# Nanobody design against the iron donor protein CyaY

Target, CyaY from Pseudomonadota: MDDKQFFIIIRKTFSALEHCIDQWNIKHDLVIDINTEANVFEIEFENLKKIILNSQPPMHELWMASELGAYHFSYDLEKNVWEDTRGNGSFEDIFFRDSIRLSGIDFVIESLNIY

Starting nanobody (numbered sequentially): QVQLVESGGGLVQAGGSLRLSCAASGRTLSSYTIGWFRQAPGKEREIVGAIRWSDGSTYYADSVRGRVTISRDYAQNTVYLQMNSLKPEDTAVYYCAAGVVGDKDGAADPGYYAYWGQGTQVTVSS

Structure prediction before any mutation:
């Protein structure tokens, strides 16, 4: 994967997350806060807990951090998914799990469709 | 957005002391861990120490333990790095950074910190 592909996939990922959070706010009547920079996507739940996503261009990785832990994902171009580099699962699965754990809200889960 | 500005760097003699400041604007630091990192010429950026704003808990790298103290000022939305007994090997650009960290090992990893200041130079002469 070259740098151009990486930045396109990161941009698609952040866009999908923005849509996901917007839908959660609508469906659950919430005000989840999003702050976005070129390589950072920060989510703050109503209880002030956060998930921060951070692109790592030198490694072509997406990093996710919260009080629950941190994960490094690499993109599988054949499966079109971010996979944990240590084999703990997909970004989508871990993101949904940890969003529920951090917020205490049983979010309606729909595929992110990061292609 | 969180904007971080370091200050307080300068030239100091070995054995001396210096206090660095990291002032934040845009948002309060209340939900972040604030890390101090340093980078000497030709070396990788390394942790000096960190403070979790919410409870004041601190982490210090072994190389500086006993010589540095990190503190916070709620009213000024500022974190301080007090450095004592400075050595020529402490010469570096010092950065403050903000992120979220659940455990001690994460405090040392710069990849957990999403927001970074521009840095302030500290030069320790022999």
């Amino acid at each position: 994967m070259d740098d151009k592909q990486f930045f396109i996939i990161i941009r698609k990922t952040f866009s999908a997350l923005e849509h996901c959070i917007d839908q959660w706010n609508i469906k659950h009547d919430l005000v989840i806060d999003i702050n976005t920079e070129a390589n950072v996507f920060e989510i703050e739940f109503e209880n002030l807990k956060k998930i921060i996503l951070n692109s790592q261009p030198p490694m072509h990785e997406l990093w996710m951090a919260s009080e629950l832990g941190a994960y490094h994902f690499s993109y599988d171009l054949e499966k079109n998914v971010w996979e944990d580099t240590r084999g703990n699962g997909s970004f989508e699965d871990i993101f949904f799990r940890d969003s529920i754990r951090l917020s205490g809200i049983d979010f309606v889960i729909e595929s992110l469709n990061i292609y | 957005q969180v904007q971080l500005v370091e200050s307080g760097g300068g030239l100091v003699q070995a054995g001396g002391s210096l206090r660095l400041s990291c002032a934040a604007s845009g948002r309060t630091l209340s939900s972040y861990t604030i890390g101090w990192f340093r980078q000497a010429p030709g070396k990788e950026r390394e942790i000096v120490g960190a403070i979790r704003w919410s409870d004041g808990s601190t982490y210090y790298a072994d190389s500086v333990r006993g010589r540095v103290t990190i503190s916070r000022d709620y009213a000024q939305n500022t974190v301080y790095l007090q450095m004592n007994s400075l050595k020529p090997e402490d010469t570096a650009v010092y950065y403050c950074a903000a992120g979220v960290v659940g455990d001690k090992d994460g405090a040392a990893d710069p990849g957990y910190y999403a927001y970074w200041g521009q840095g302030t130079q500290v030069t320790v002469s022999s």

All structures and binding effects were computed with a model, and none was measured.

## Round 1: G102A/Y112R/Y113W

All three mutations fell in the binder's CDR3. Y112 rested against target A65 and A70, while G102 only grazed target S66 and E67, and Y113 target N54. Honestly, the mutant looked like a big step backward in the prediction. The model could not place it reliably. Losing the ring over the two alanines was a plausible cause, though the mutations could not be separated.

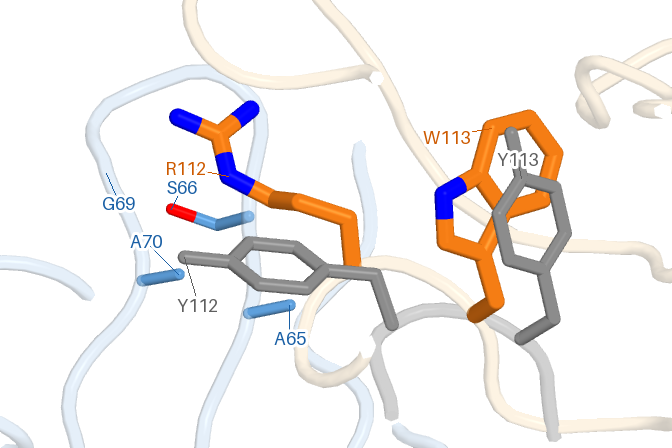
Y112R and Y113W near target A65, S66, G69 and A70, with old side chains gray, new ones orange and target residues blue. Only one of the repeated predictions is pictured each time, with dashes for its possible hydrogen bonds; the text goes by what most predictions agree on, which may be fewer bonds.

## Round 2: R27Q/Y112L/Y115T

Binder R27, in CDR1, formed a salt bridge with target E42, touched N35 and lay near the like-charged K50. In CDR3, Y115 hydrogen-bonded to the same glutamate and Y112 covered the alanines. From what the model said, R27Q/Y112L/Y115T likely diminished binding severely. No dependable complex emerged, perhaps because glutamine lacks the charge and threonine the reach to engage target E42 as before.

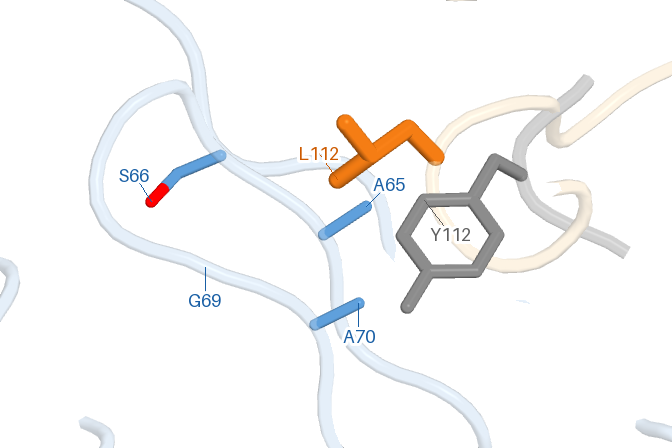
Y112L beside target A65, S66, G69 and A70.

## Round 3: Y32S/D109N/G111S

Binder Y32, in CDR1, hydrogen-bonded to target E42 and lay against it and K50. In CDR3, D109 brushed target W63, and G111 brushed target N54, Q56 and W63. This variant's predicted affinity fell far below that of the current lead, still the starting design. Its position on the target was uncertain. Y32S removed the most contact, making it the main suspect, but it was not tried alone.

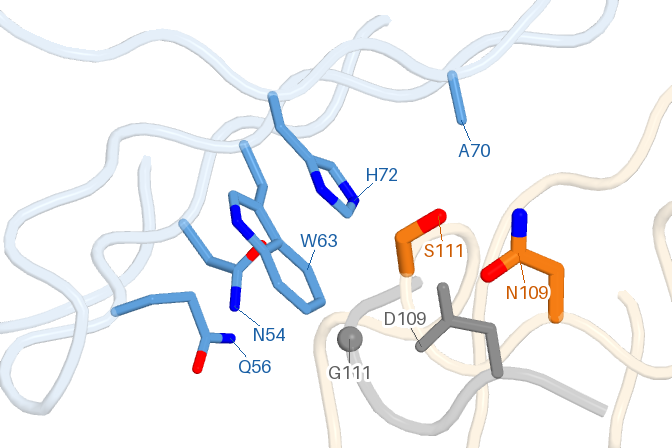
G111S and D109N with target N54, Q56, W63, A70 and H72.

## Round 4: Y112P/A114M

Binder Y112 sat on target A65 and A70, and nearby A114 on target V40. The predicted call on Y112P/A114M was greatly reduced binding, with no convincing docked structure. Proline removes the aromatic ring and restricts the backbone, while methionine needs more room than alanine. Either could have unseated CDR3.

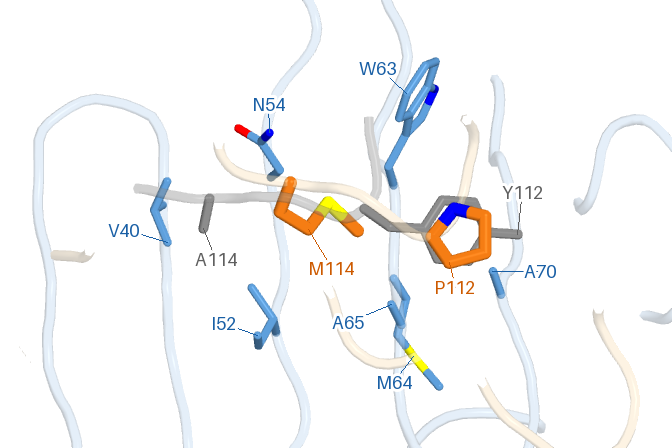
A114M and Y112P among target V40, I52, N54, W63, A65 and A70.

## Round 5: Y113K/Y115V

Binder Y113 made only glancing contact with target N54, whereas Y115 pressed on target E42 and hydrogen-bonded to it. Relative to the current lead, Y113K/Y115V made a much poorer predicted binder. The model found no trustworthy arrangement. Valine cannot supply the tyrosine's hydrogen bond, although the new lysine may also have hurt.

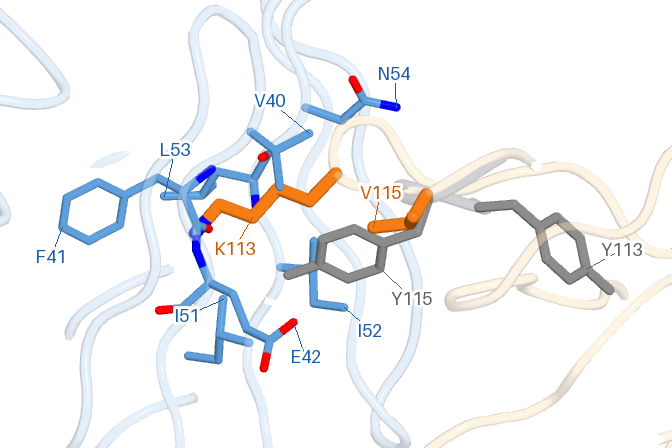
Y113K and Y115V, overlaid on the earlier design's pose, near target V40, E42, I52 and N54.

## Round 6: Y32F/Y112L/Y115R

Binder Y32 and Y115 both hydrogen-bonded to target E42, and Y112 lay over target A65 and A70. For this variant, predicted binding deteriorated sharply, and the binding mode was unresolved. Phenylalanine keeps the ring but lacks the hydroxyl. Arginine could in principle pair with a glutamate, but any such gain evidently did not offset losing three tyrosines.

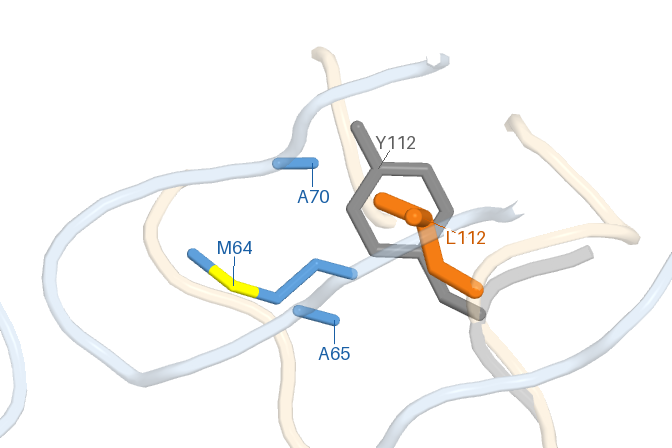
Y112L next to target M64, A65 and A70.

## Round 7: S31Y

Binder S31, in CDR1, sat against target K50 and hydrogen-bonded to it. Honestly, S31Y looked like a step backward in the model, though a smaller one than the earlier mutants. It too could not be placed with confidence. Tyrosine carries its hydroxyl much farther from the backbone, so it may have been too large to replace serine's close contact.

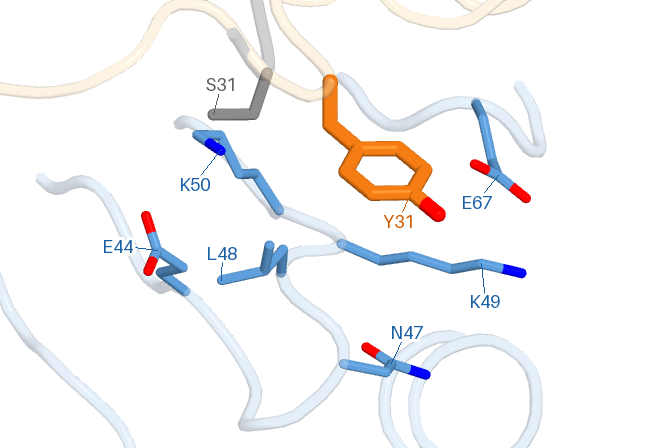
S31Y with target E44, L48, K50 and E67.

## Round 8: R27K/A114P/Y115M

Binder R27 and Y115 both engaged target E42, and A114 touched target V40. According to the model, R27K/A114P/Y115M likely weakened binding a great deal. No reliable complex was obtained. Lysine kept the charge but not arginine's broad hydrogen-bonding head, methionine offered no hydroxyl, and proline may have distorted CDR3. The blame could not be divided.

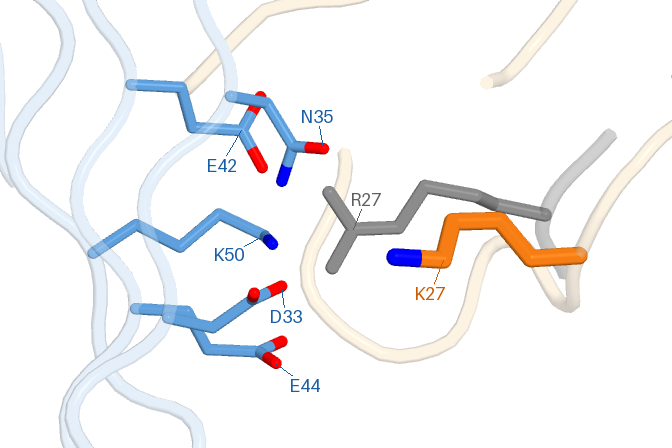
R27K, overlaid on the earlier design's pose, near target D33, N35, E42, E44 and K50.

## Round 9: T28D/Y112W

Binder T28, in CDR1, had no consistent contact with the target, and Y112 rested on target A65 and A70. The variant's predicted affinity rose above the current lead's, and both mutations were carried forward.

Binder D28 formed a salt bridge and a backbone hydrogen bond with target K50 and leaned on L48. W112 kept the alanines and extended to target W63 and H72. Elsewhere, binder R27 was no longer close to target K50, S31 traded its hydrogen bond to K50 for one to the L48 backbone, and Q1 left target E37. Charge pairing and a broader ring were both plausible contributors, but neither was isolated.

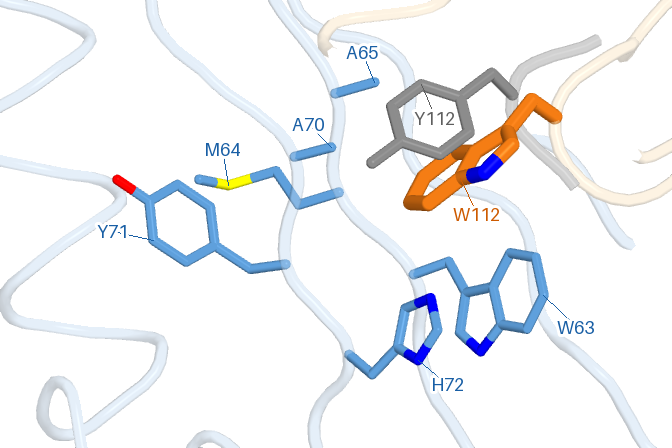
Y112W against target W63, A65, A70 and H72.

## Round 10: R27K/S31T/Y32K

In the current lead's CDR1, R27 formed salt bridges with target D33, E42 and E44, and S31 hydrogen-bonded to the target's L48 backbone. Y32 bonded to target E42 and lay on K50 and I52. The predicted call here was much weaker binding, without a credible docked structure. Lysine at 27 may have spanned three acids less well than arginine, and lysine at 32 would have brought a like charge near target K50.

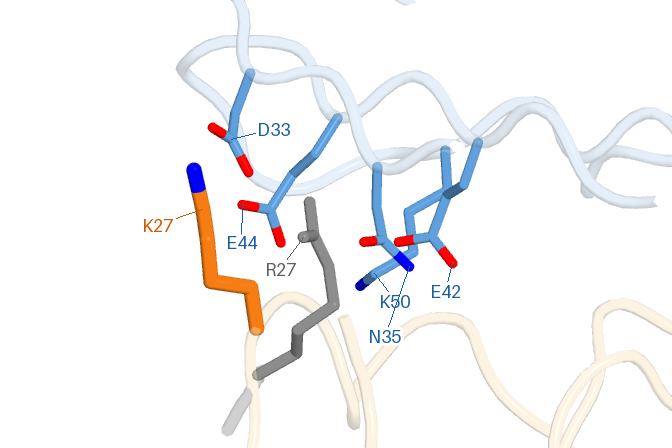
R27K, overlaid on the earlier design's pose, with target D33, N35, E42, E44 and K50.

## Round 11: S30D/P110L/W112Y

Binder S30, in CDR1, skimmed target L48, and P110, in CDR3, made no lasting contact. W112, restored here to tyrosine, covered target W63, A65, A70 and H72. Relative to the current lead, these mutations made a better predicted binder, and all three were kept.

The nanobody shifted on the target. Y112 now lay on target G69 and A70, L110 just reached target W63, and D30 had no stable partner. Binder V100 gained contact with target K50, and A114 with target N54. However, binder D28 lost its L48 contact and its backbone bond to target K50, and R27 again lay near that lysine. These contacts did not clearly explain the gain.

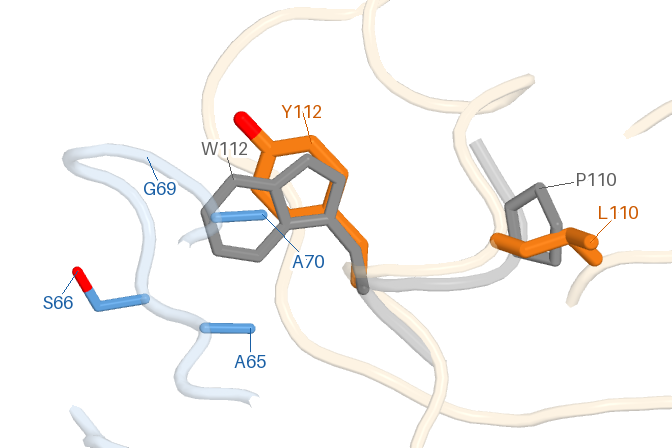
W112Y and P110L near target A65, S66, G69 and A70, with the earlier binder overlaid on the variant's pose.

## Round 12: Y115S

Binder Y115 lay on target V40 and hydrogen-bonded to E42. For the Y115S variant, modelled binding deteriorated badly, and no placement was dependable. Serine retains a hydroxyl, so this single mutation suggested that the ring mattered too, both to cover the valine and to carry the hydroxyl out to the glutamate.

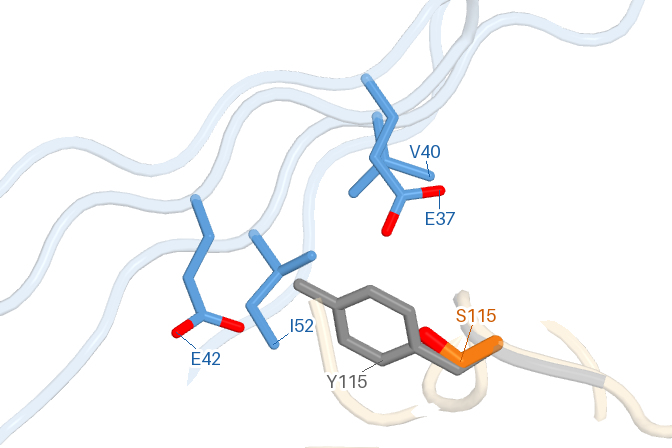
Y115S, overlaid on the earlier design's pose, with target E37, V40, E42 and I52.

## Round 13: G111T

Binder G111 was in light contact with target W63, A65, A70 and H72. Honestly, G111T looked like an improvement in the prediction, and it became the current lead. Threonine nestled against target W63, A70 and H72 and hydrogen-bonded to the histidine, while binder A114 regained contact with target V40. The side chain probably filled space that glycine had left empty.

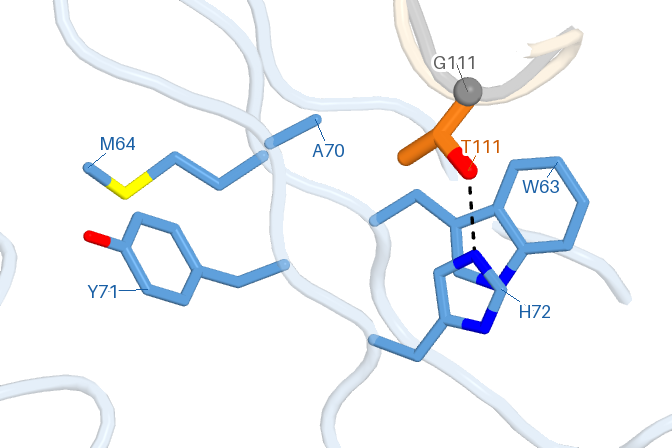
G111T beside target W63, A70, Y71 and H72.

## Round 14: Y112V

Binder Y112 lay across target G69 and A70. From what the model said, Y112V likely diminished binding drastically. Valine touched only target A65. Such small target residues leave a flat surface that a ring probably covers better than a short, branched side chain. That fitted the tolerance of tryptophan here and the poor predictions for combinations containing arginine, leucine or proline.

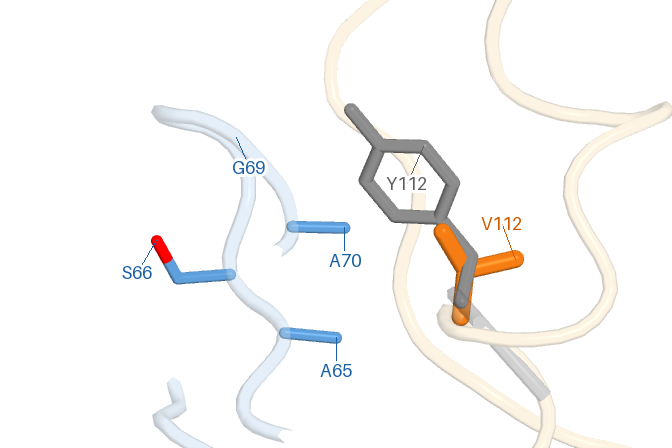
Y112V near target A65, S66, G69 and A70.

## Round 15: K104E

Binder K104, in CDR3, had no regular contact with the target. The K104E variant's predicted affinity roughly matched the current lead's, and the mutation was not kept. Glutamate found no partner either, although binder R27 gained a hydrogen bond to target N35. The position was probably too far from the target for its charge to matter.

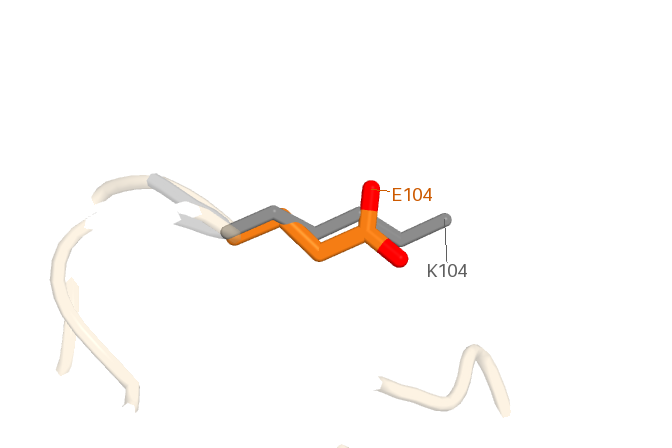
K104E, with no target residue close enough to be drawn.

## Round 16: T111V

Binder T111 sat against target W63, A70 and H72, with a hydrogen bond to H72. The predicted call on T111V was essentially unchanged binding, and threonine stayed. Valine kept the same packing without the hydrogen bond. Binder Y112 picked up target A65, and R27 lost its salt bridge to target D33. Since valine and threonine are similar in shape, the benefit over glycine probably came mostly from filling space.

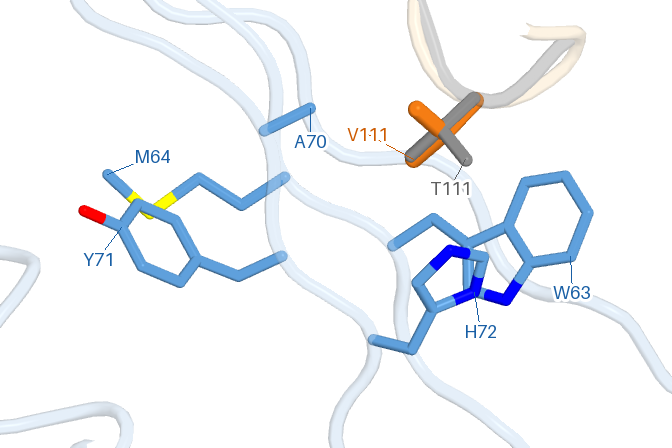
T111V beside target W63, A70, Y71 and H72.

## Round 17: A114Y

Binder A114 was tucked against target V40 and N54. Relative to the current lead, A114Y made a far poorer predicted binder, which the model could not dock with confidence. The site probably had too little room for a ring, consistent with the poor prediction for the combination containing methionine here.

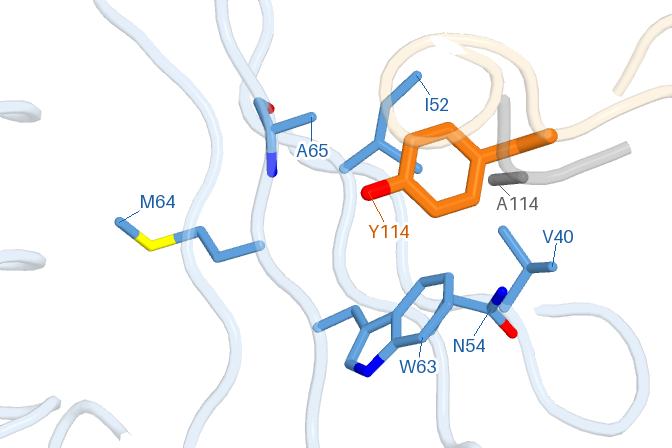
A114Y among target V40, I52, N54, W63 and A65.

## The final design and what CyaY wants from a binder

The best design came from round 13 and differed from the start by T28D/S30D/P110L/G111T. It was predicted to bind far better than the start, with a confidently modelled interface.

Final nanobody: QVQLVESGGGLVQAGGSLRLSCAASGRDLDSYTIGWFRQAPGKEREIVGAIRWSDGSTYYADSVRGRVTISRDYAQNTVYLQMNSLKPEDTAVYYCAAGVVGDKDGAADLTYYAYWGQGTQVTVSS

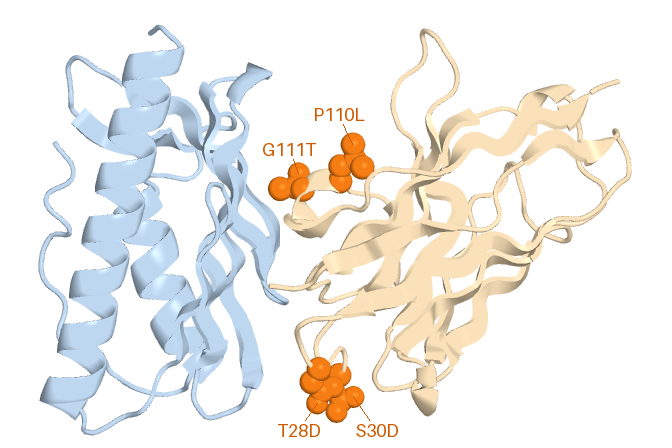
The final complex, with the target pale blue, the binder pale orange and side chains that differ from the start as orange spheres.

On the polar side of the site, the predictions favored arginine at binder 27, facing target D33, E42 and E44, and tyrosines at 32 and 115, both hydrogen-bonding to E42. Positions 27 and 32 were only changed in combinations, so their individual importance was less certain. Binder 31 favored small serine over tyrosine beside target K50.

In CDR3, the predictions favored an aromatic ring at 112 over target G69 and A70, a compact branched residue at 111 against target W63 and H72, and alanine at 114 by target V40 and N54. Binder V100, never mutated, packed on target K50, I52 and S66. D28, D30 and L110 arrived in favorable combinations but were not among the main final contacts, and the charge at 104 made little difference.

The changes the predictions argued against most clearly were removing the ring at binder 112 or 115 and adding bulk at 31 or 114.